The binder covered a mostly helical surface at the C-terminal end of RelE, an addiction module toxin from Campylobacterota. This surface consisted of a helix with exposed hydrophobic side chains among acidic ones, the loop leading into it, and a little of the neighbouring structure. All the structures and binding changes described here came from computation, not experiment.

Target sequence: MKILYSGTFKKSAKKLSKHYKSFKKDLNLFITSLNDNPNQGTKLAQGLYKVRIKNSDNNKGKSAGYRIITYSIIEDEIFLVDIYSKSEMENISDVAIDMIVYEYKKG

Starting binder sequence: SSEEALDLARAVFSQYRRFRRNNSRISASRLRELFLDAIALLAREARRNPDLRNTLEYFRAIARSAGWGGADDERAFDAARRR

In silico complex, binder last:
């Protein structure tokens, strides 16, 4: 499994890692799980999924944790579009996702 | 409203894609104005709706990359257009 990270994802992950001590551990568990279940989460559109990940810094489970947007064009690659904490926002807009995916496809 | 801001963002990004493909009659200067208008509306609405925060940041990132923030940024935009 080849995992690619958007520039936006890297910036968001850096901010979250400063805010939550458990962030890197929680993200690593998710990254490892992609080898067994690459298309996990709720389907948003063809190839696009929203994955819920618990934030181990609190006891509220996946509903209060992080959200990761993933994009898969081909079976052996997954592109991580963005990540956010549910405490900071409910949803990412369709236009925001479209902008990041557009730049990825051009690349 | 948040819907109005997203509708404008969608329209402006559509023009941006056409511009990058050389499939648009819009000038670089006019597209810059549309981007700055979208950023202004998104910034106002993001005060009340945190769900617009990432869209706002993505528009700002494109504007910075294109040089749509100042004199030095205008040179970067001209170089990016030639590519």
């Amino acid at each position: 499994m080849k995992i690619l990270y958007s520039g936006t994802f890297k910036k968001s992950a850096k901010k979250l890692s400063k805010h939550y001590k458990s962030f890197k551990k929680d993200l690593n568990l998710f990254i490892t799980s992609l080898n067994d279940n690459p298309n996990q989460g709720t389907k948003l559109a063809q190839g696009l999924y929203k994955v819920r990940i618990k934030n181990s810094d609190n006891n509220k489970g996946k509903s209060a944790g992080y959200r990761i947007i993933t994009y898969s064009i081909i079976e052996d690659e997954i592109f991580l579009v963005d990540i956010y904490s549910k405490s900071e926002m409910e949803n990412i807009s369709d236009v925001a996702i479209d902008m990041i995916v557009y730049e990825y496809k051009k690349g | 409203s948040s819907e109005e801001a997203l509708d404008l963002a969608r329209a402006v990004f559509s023009q941006y894609r056409r511009f990058r493909r050389n499939n648009s009659r819009i000038s670089a200067s006019r597209l810059r104005e549309l981007f700055l208008d979208a950023i202004a509306l998104l910034a106002r609405e993001a005060r009340r709706n945190p769900d617009l925060r990432n869209t706002l940041e993505y528009f700002r990132a494109i504007a910075r990359s294109a040089g749509w923030g100042g004199a030095d940024d205008e040179r970067a935009f001209d170089a990016a257009r030639r590519r």

The starting binder, the first baseline, made contact through helices 1 and 3. On helix 1, Phe13 lay against target Asp98, Met99 and Tyr102, and Arg10 formed a salt bridge with target Asp94. On helix 3, Asp51 met the target loop, while Tyr58, Phe59 and Ile62 gathered around target Met99.

## Mutant 1: Y58V

What Y58V did to predicted binding was strengthen it. On helix 3, Tyr58 had touched target Thr8, Ala96, Met99 and Ile100, and valine kept all but Ala96. On helix 1, Phe13 gained target Val95, Tyr16 hydrogen-bonded to target Glu103, and Arg20 no longer sat near the like charge of target Lys106. The smaller side chain may have let the whole binder settle better. This mutant became the baseline.

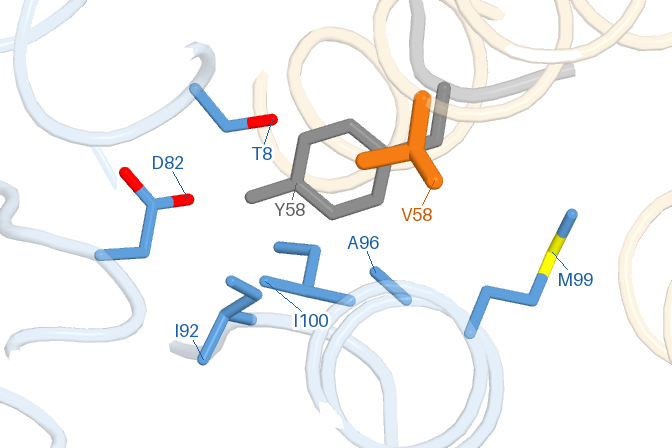
Y58V beside target Thr8, Ala96, Met99 and Ile100, with the old side chain gray, the new one orange and target residues blue. Each close-up shows one of several predicted models, with close polar atoms joined by dashes; the discussion ignores those that don't recur across predictions.

## Mutant 2: F13H

F13H brought a large loss in predicted affinity. Phe13 had rested on target Val95, Asp98, Met99 and Tyr102, but the mutant could not be placed reliably on the target. The smaller, more polar histidine ring probably suited this largely hydrophobic patch poorly.

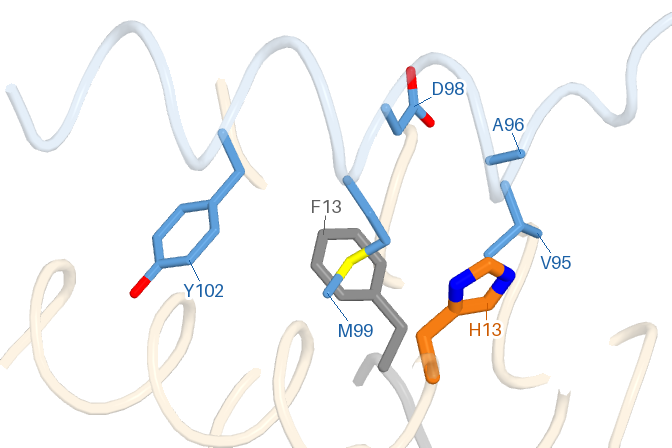
F13H with target Val95, Asp98, Met99 and Tyr102.

## Mutant 3: D51I and I62Y

With D51I and I62Y in place, modelled binding was weaker than for the baseline. Asp51 had hydrogen-bonded to the backbone of target Glu90 and Asn91, whereas isoleucine merely leaned on Asn91 and Ile92. Tyr62 kept its predecessor's contacts with target Met99 and Glu103 and added a hydrogen bond to the Met99 backbone, while binder Val58 lost target Thr8. The missing loop bonds were a plausible cause, but the two mutations could not be separated.

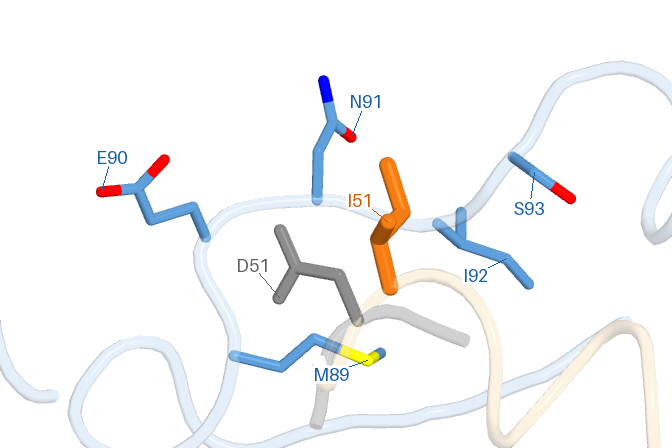
D51I beside the target loop from Met89 to Ser93.

## Mutant 4: N54T

N54T was predicted to benefit binding. On helix 3, threonine kept asparagine's hydrogen bond to target Asp82 and its contact with Ile92, but gave up Met89. Binder Phe35 also lost target Met99, and Val58 lost target Thr8, so the contacts offered no clear explanation for the gain. N54T joined Y58V in the baseline.

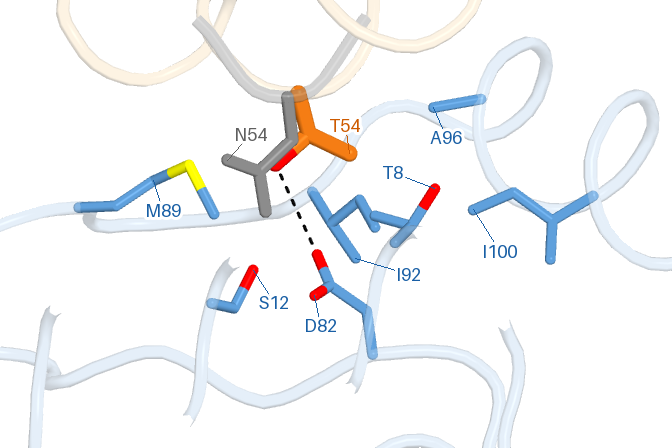
N54T with nearby target residues including Asp82, Met89 and Ile92.

## Mutant 5: F13H

What F13H did on this updated baseline was weaken predicted binding sharply. With the phenyl ring gone from target Val95, Asp98, Met99 and Tyr102, there was again no trustworthy model of the complex.

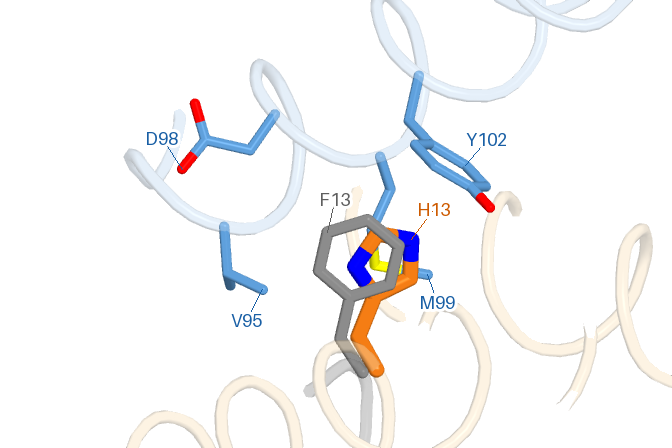
F13H overlaid on the baseline pose, with target Val95, Asp98, Met99 and Tyr102.

## Mutant 6: D51N and T55H

Combining D51N and T55H caused a steep fall in predicted affinity, and left the binding mode uncertain. In the baseline, Asp51 bonded to the backbone of target Glu90 and Asn91, and Thr55 to target Ser93. Asparagine removed a charge suited to backbone amides, and histidine may have been too bulky beside Ser93. Either could have been responsible.

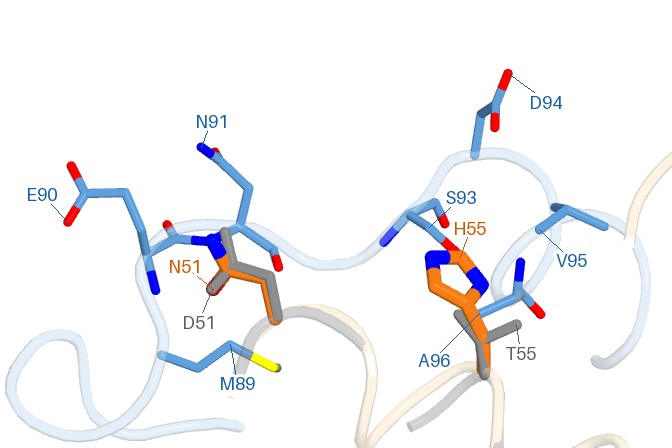
D51N and T55H overlaid on the baseline pose, with target Glu90, Asn91, Ser93 and their neighbours.

## Mutant 7: F13H and R17P

With F13H and R17P together, computed binding was far weaker, and no dependable pose emerged. Both original side chains had touched target Tyr102 from successive turns of helix 1. F13H alone had already done as badly, so the proline's share could not be judged.

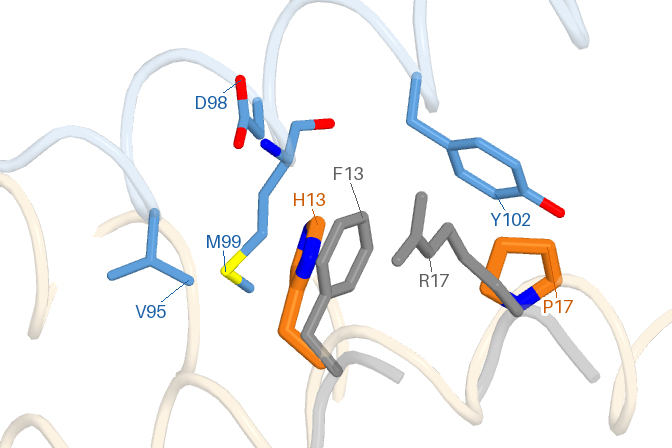
F13H and R17P overlaid on the baseline pose, with target Val95, Asp98, Met99 and Tyr102.

## Mutant 8: D51S

D51S was likely detrimental to binding, according to the prediction. Serine still touched target Met89 and bonded to the Asn91 backbone, but lost aspartate's bond to Glu90 and its packing against Glu90 and Asn91. A short hydroxyl side chain apparently could not span the loop as a carboxylate did.

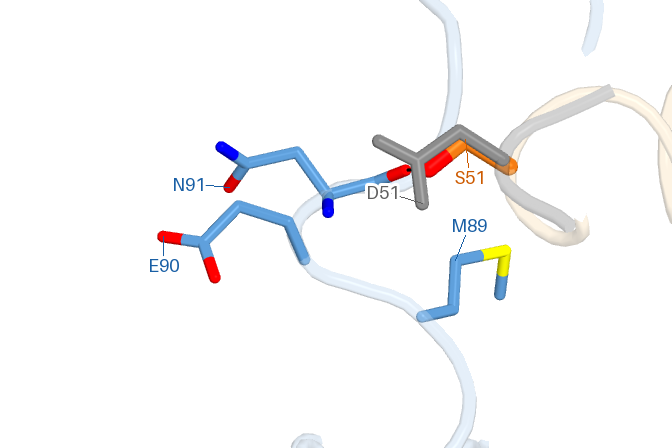
D51S with target Met89, Glu90 and Asn91.

## Mutant 9: R20H and F59V

What R20H and F59V did to modelled binding was weaken it greatly, leaving no credible placement. Arg20 had by now formed a salt bridge with target Glu103, and Phe59 lay on target Met99. A shorter, mostly neutral histidine would struggle to keep the bridge, and valine would cover less of the methionine, though neither was tested alone.

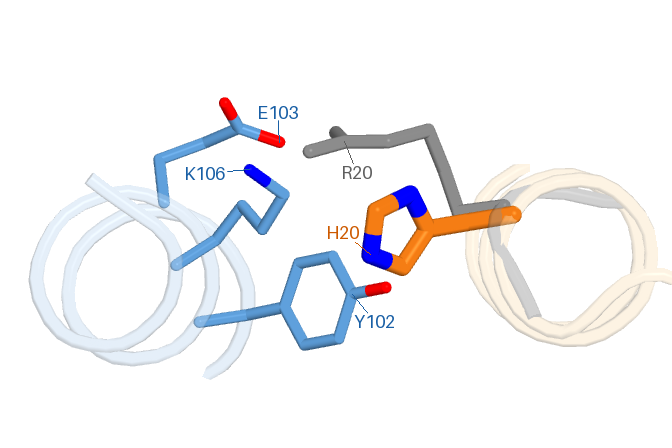
R20H overlaid on the baseline pose, with target Tyr102, Glu103 and Lys106.

## Mutant 10: R17L

R17L lowered predicted affinity. Leucine lay against target Tyr102 as arginine had, but binder Arg20 lost its salt bridge to Glu103, Thr54 its bond to Asp82, and Asp51 its packing on Asn91. Such scattered losses suggested a shift of the whole binder.

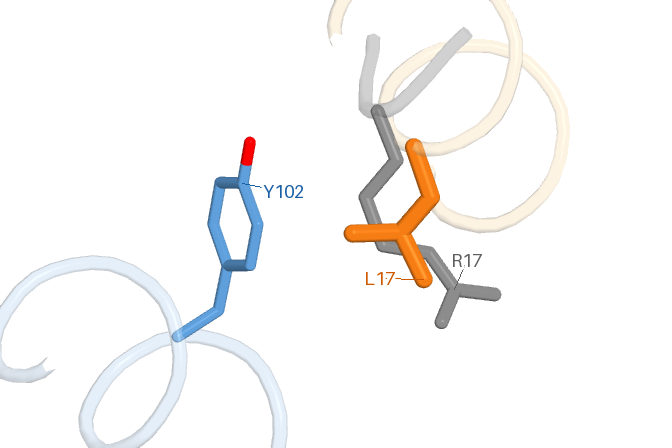
R17L beside target Tyr102.

## Mutant 11: L56V and I62V

With L56V and I62V in place, predicted binding was stronger than for the baseline. Neither side chain at binder position 56 touched the target consistently. Ile62 had been contacting target Glu103, and valine reached Met99 as well. Binder Thr55 gained target Ala96 and Phe59 gained Val95, although Thr54 lost its bond to Asp82. Helix 3 may have seated more snugly, but neither mutation could be credited alone. Both were carried forward.

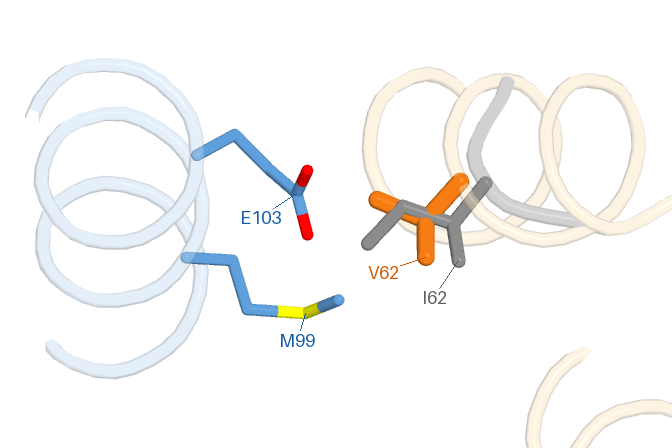
I62V with target Met99 and Glu103.

## Mutant 12: D51L

D51L was expected to harm binding. Leucine still touched target Glu90 and Asn91, but lost Met89 and could not make aspartate's backbone hydrogen bonds. As with serine, the result suggested that this loop needed a well-placed acceptor more than simple contact.

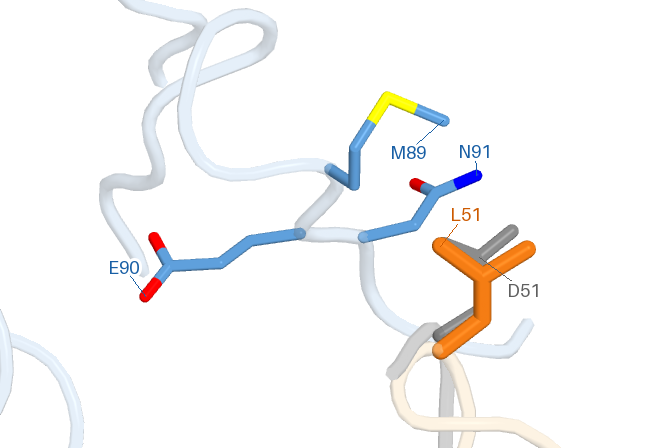
D51L with target Met89, Glu90 and Asn91.

## Mutant 13: R64F

What R64F did to predicted binding was leave it about as it was. Neither side chain at this helix 3 position made lasting contact with the target, which probably explained the indifference. The baseline kept Arg64.

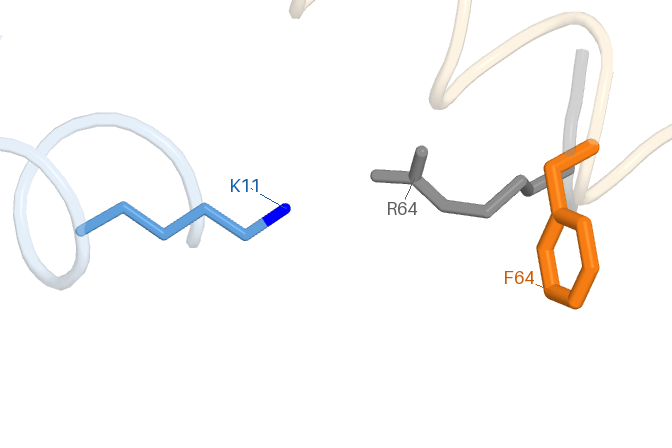
R64F with target Lys11.

## Mutant 14: R17P

R17P alone produced a large drop in computed affinity, with no convincing bound arrangement. Arg17 had lain on target Tyr102. Proline lacks the backbone NH that a helix needs and probably distorted helix 1, which would explain why it fared worse than leucine.

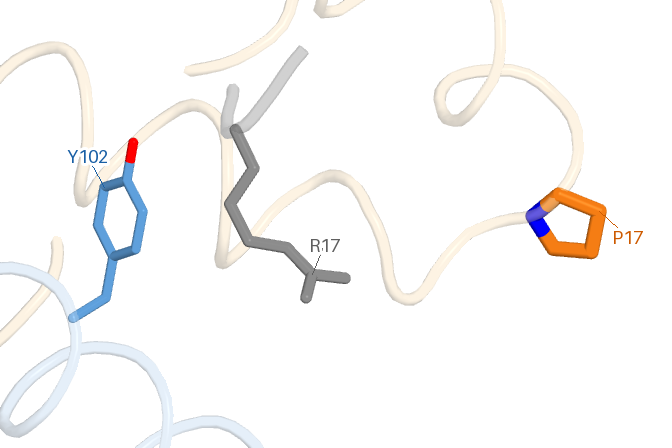
R17P overlaid on the baseline pose, beside target Tyr102.

## Mutant 15: F13H and D72E

With F13H and D72E in place, modelled binding was weaker, though the drop was smaller than in earlier His13 mutants. Histidine stayed on target Val95, Met99 and Tyr102 but lost Asp98. Position 72, on binder helix 4, had no persistent target contact before or after. The baseline had also changed, so the milder loss could not be assigned to D72E.

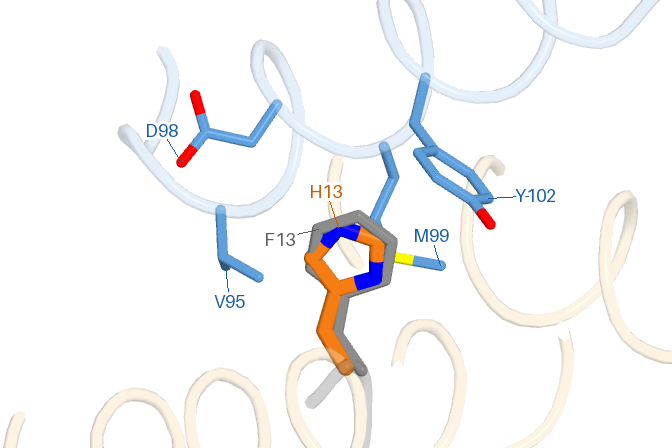
F13H with target Val95, Asp98, Met99 and Tyr102.

## Mutant 16: V58A

V58A was predicted to be detrimental to binding. Valine had touched target Met99 and Ile100, while alanine reached only Met99. Binder Thr54 regained its bond to target Asp82, evidently without compensating. Valine had now outperformed both tyrosine and alanine, suggesting an optimum size here.

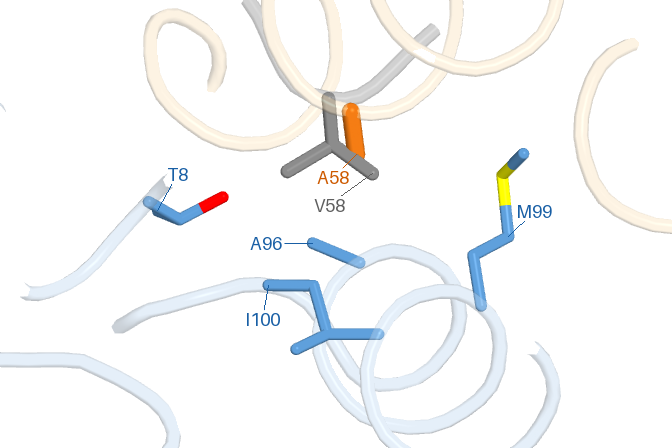
V58A with target Thr8, Ala96, Met99 and Ile100.

## The final design

The best design was mutant 11, carrying N54T, L56V, Y58V and I62V. It was predicted to bind far better than the starting binder, with a confidently modelled interface.

Final binder sequence: SSEEALDLARAVFSQYRRFRRNNSRISASRLRELFLDAIALLAREARRNPDLRTTVEVFRAVARSAGWGGADDERAFDAARRR

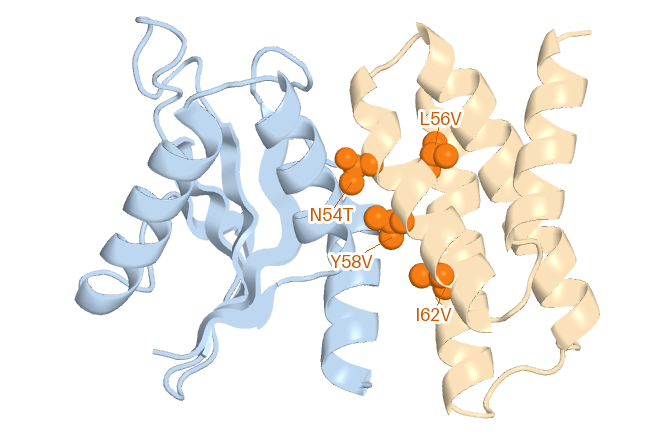
The whole final complex, with the target pale blue, the binder pale orange and side chains that differ from the start as orange spheres.

The predictions favored hydrophobic cover of the target helix around Met99, supplied by binder Phe13, Phe35, Val58, Phe59 and Val62. Position 13 did better with phenylalanine than histidine, and position 58 with a medium-sized aliphatic side chain reaching target Ile100. Support for Val62 came only from its pairing with Val56.

Around that core, the models favored Asp51 bonding to the backbone of target Glu90 and Asn91, Thr54 against Ile92, and Arg17 on Tyr102. The final interface also paired binder Arg10 with Asp94, Thr55 with Ser93, and Tyr16 and Arg20 with Glu103, although their individual contributions were never isolated. The changes to avoid, on these predictions, were histidine at 13, proline or leucine at 17, serine or leucine at 51, and a side chain as large as tyrosine or as small as alanine at 58.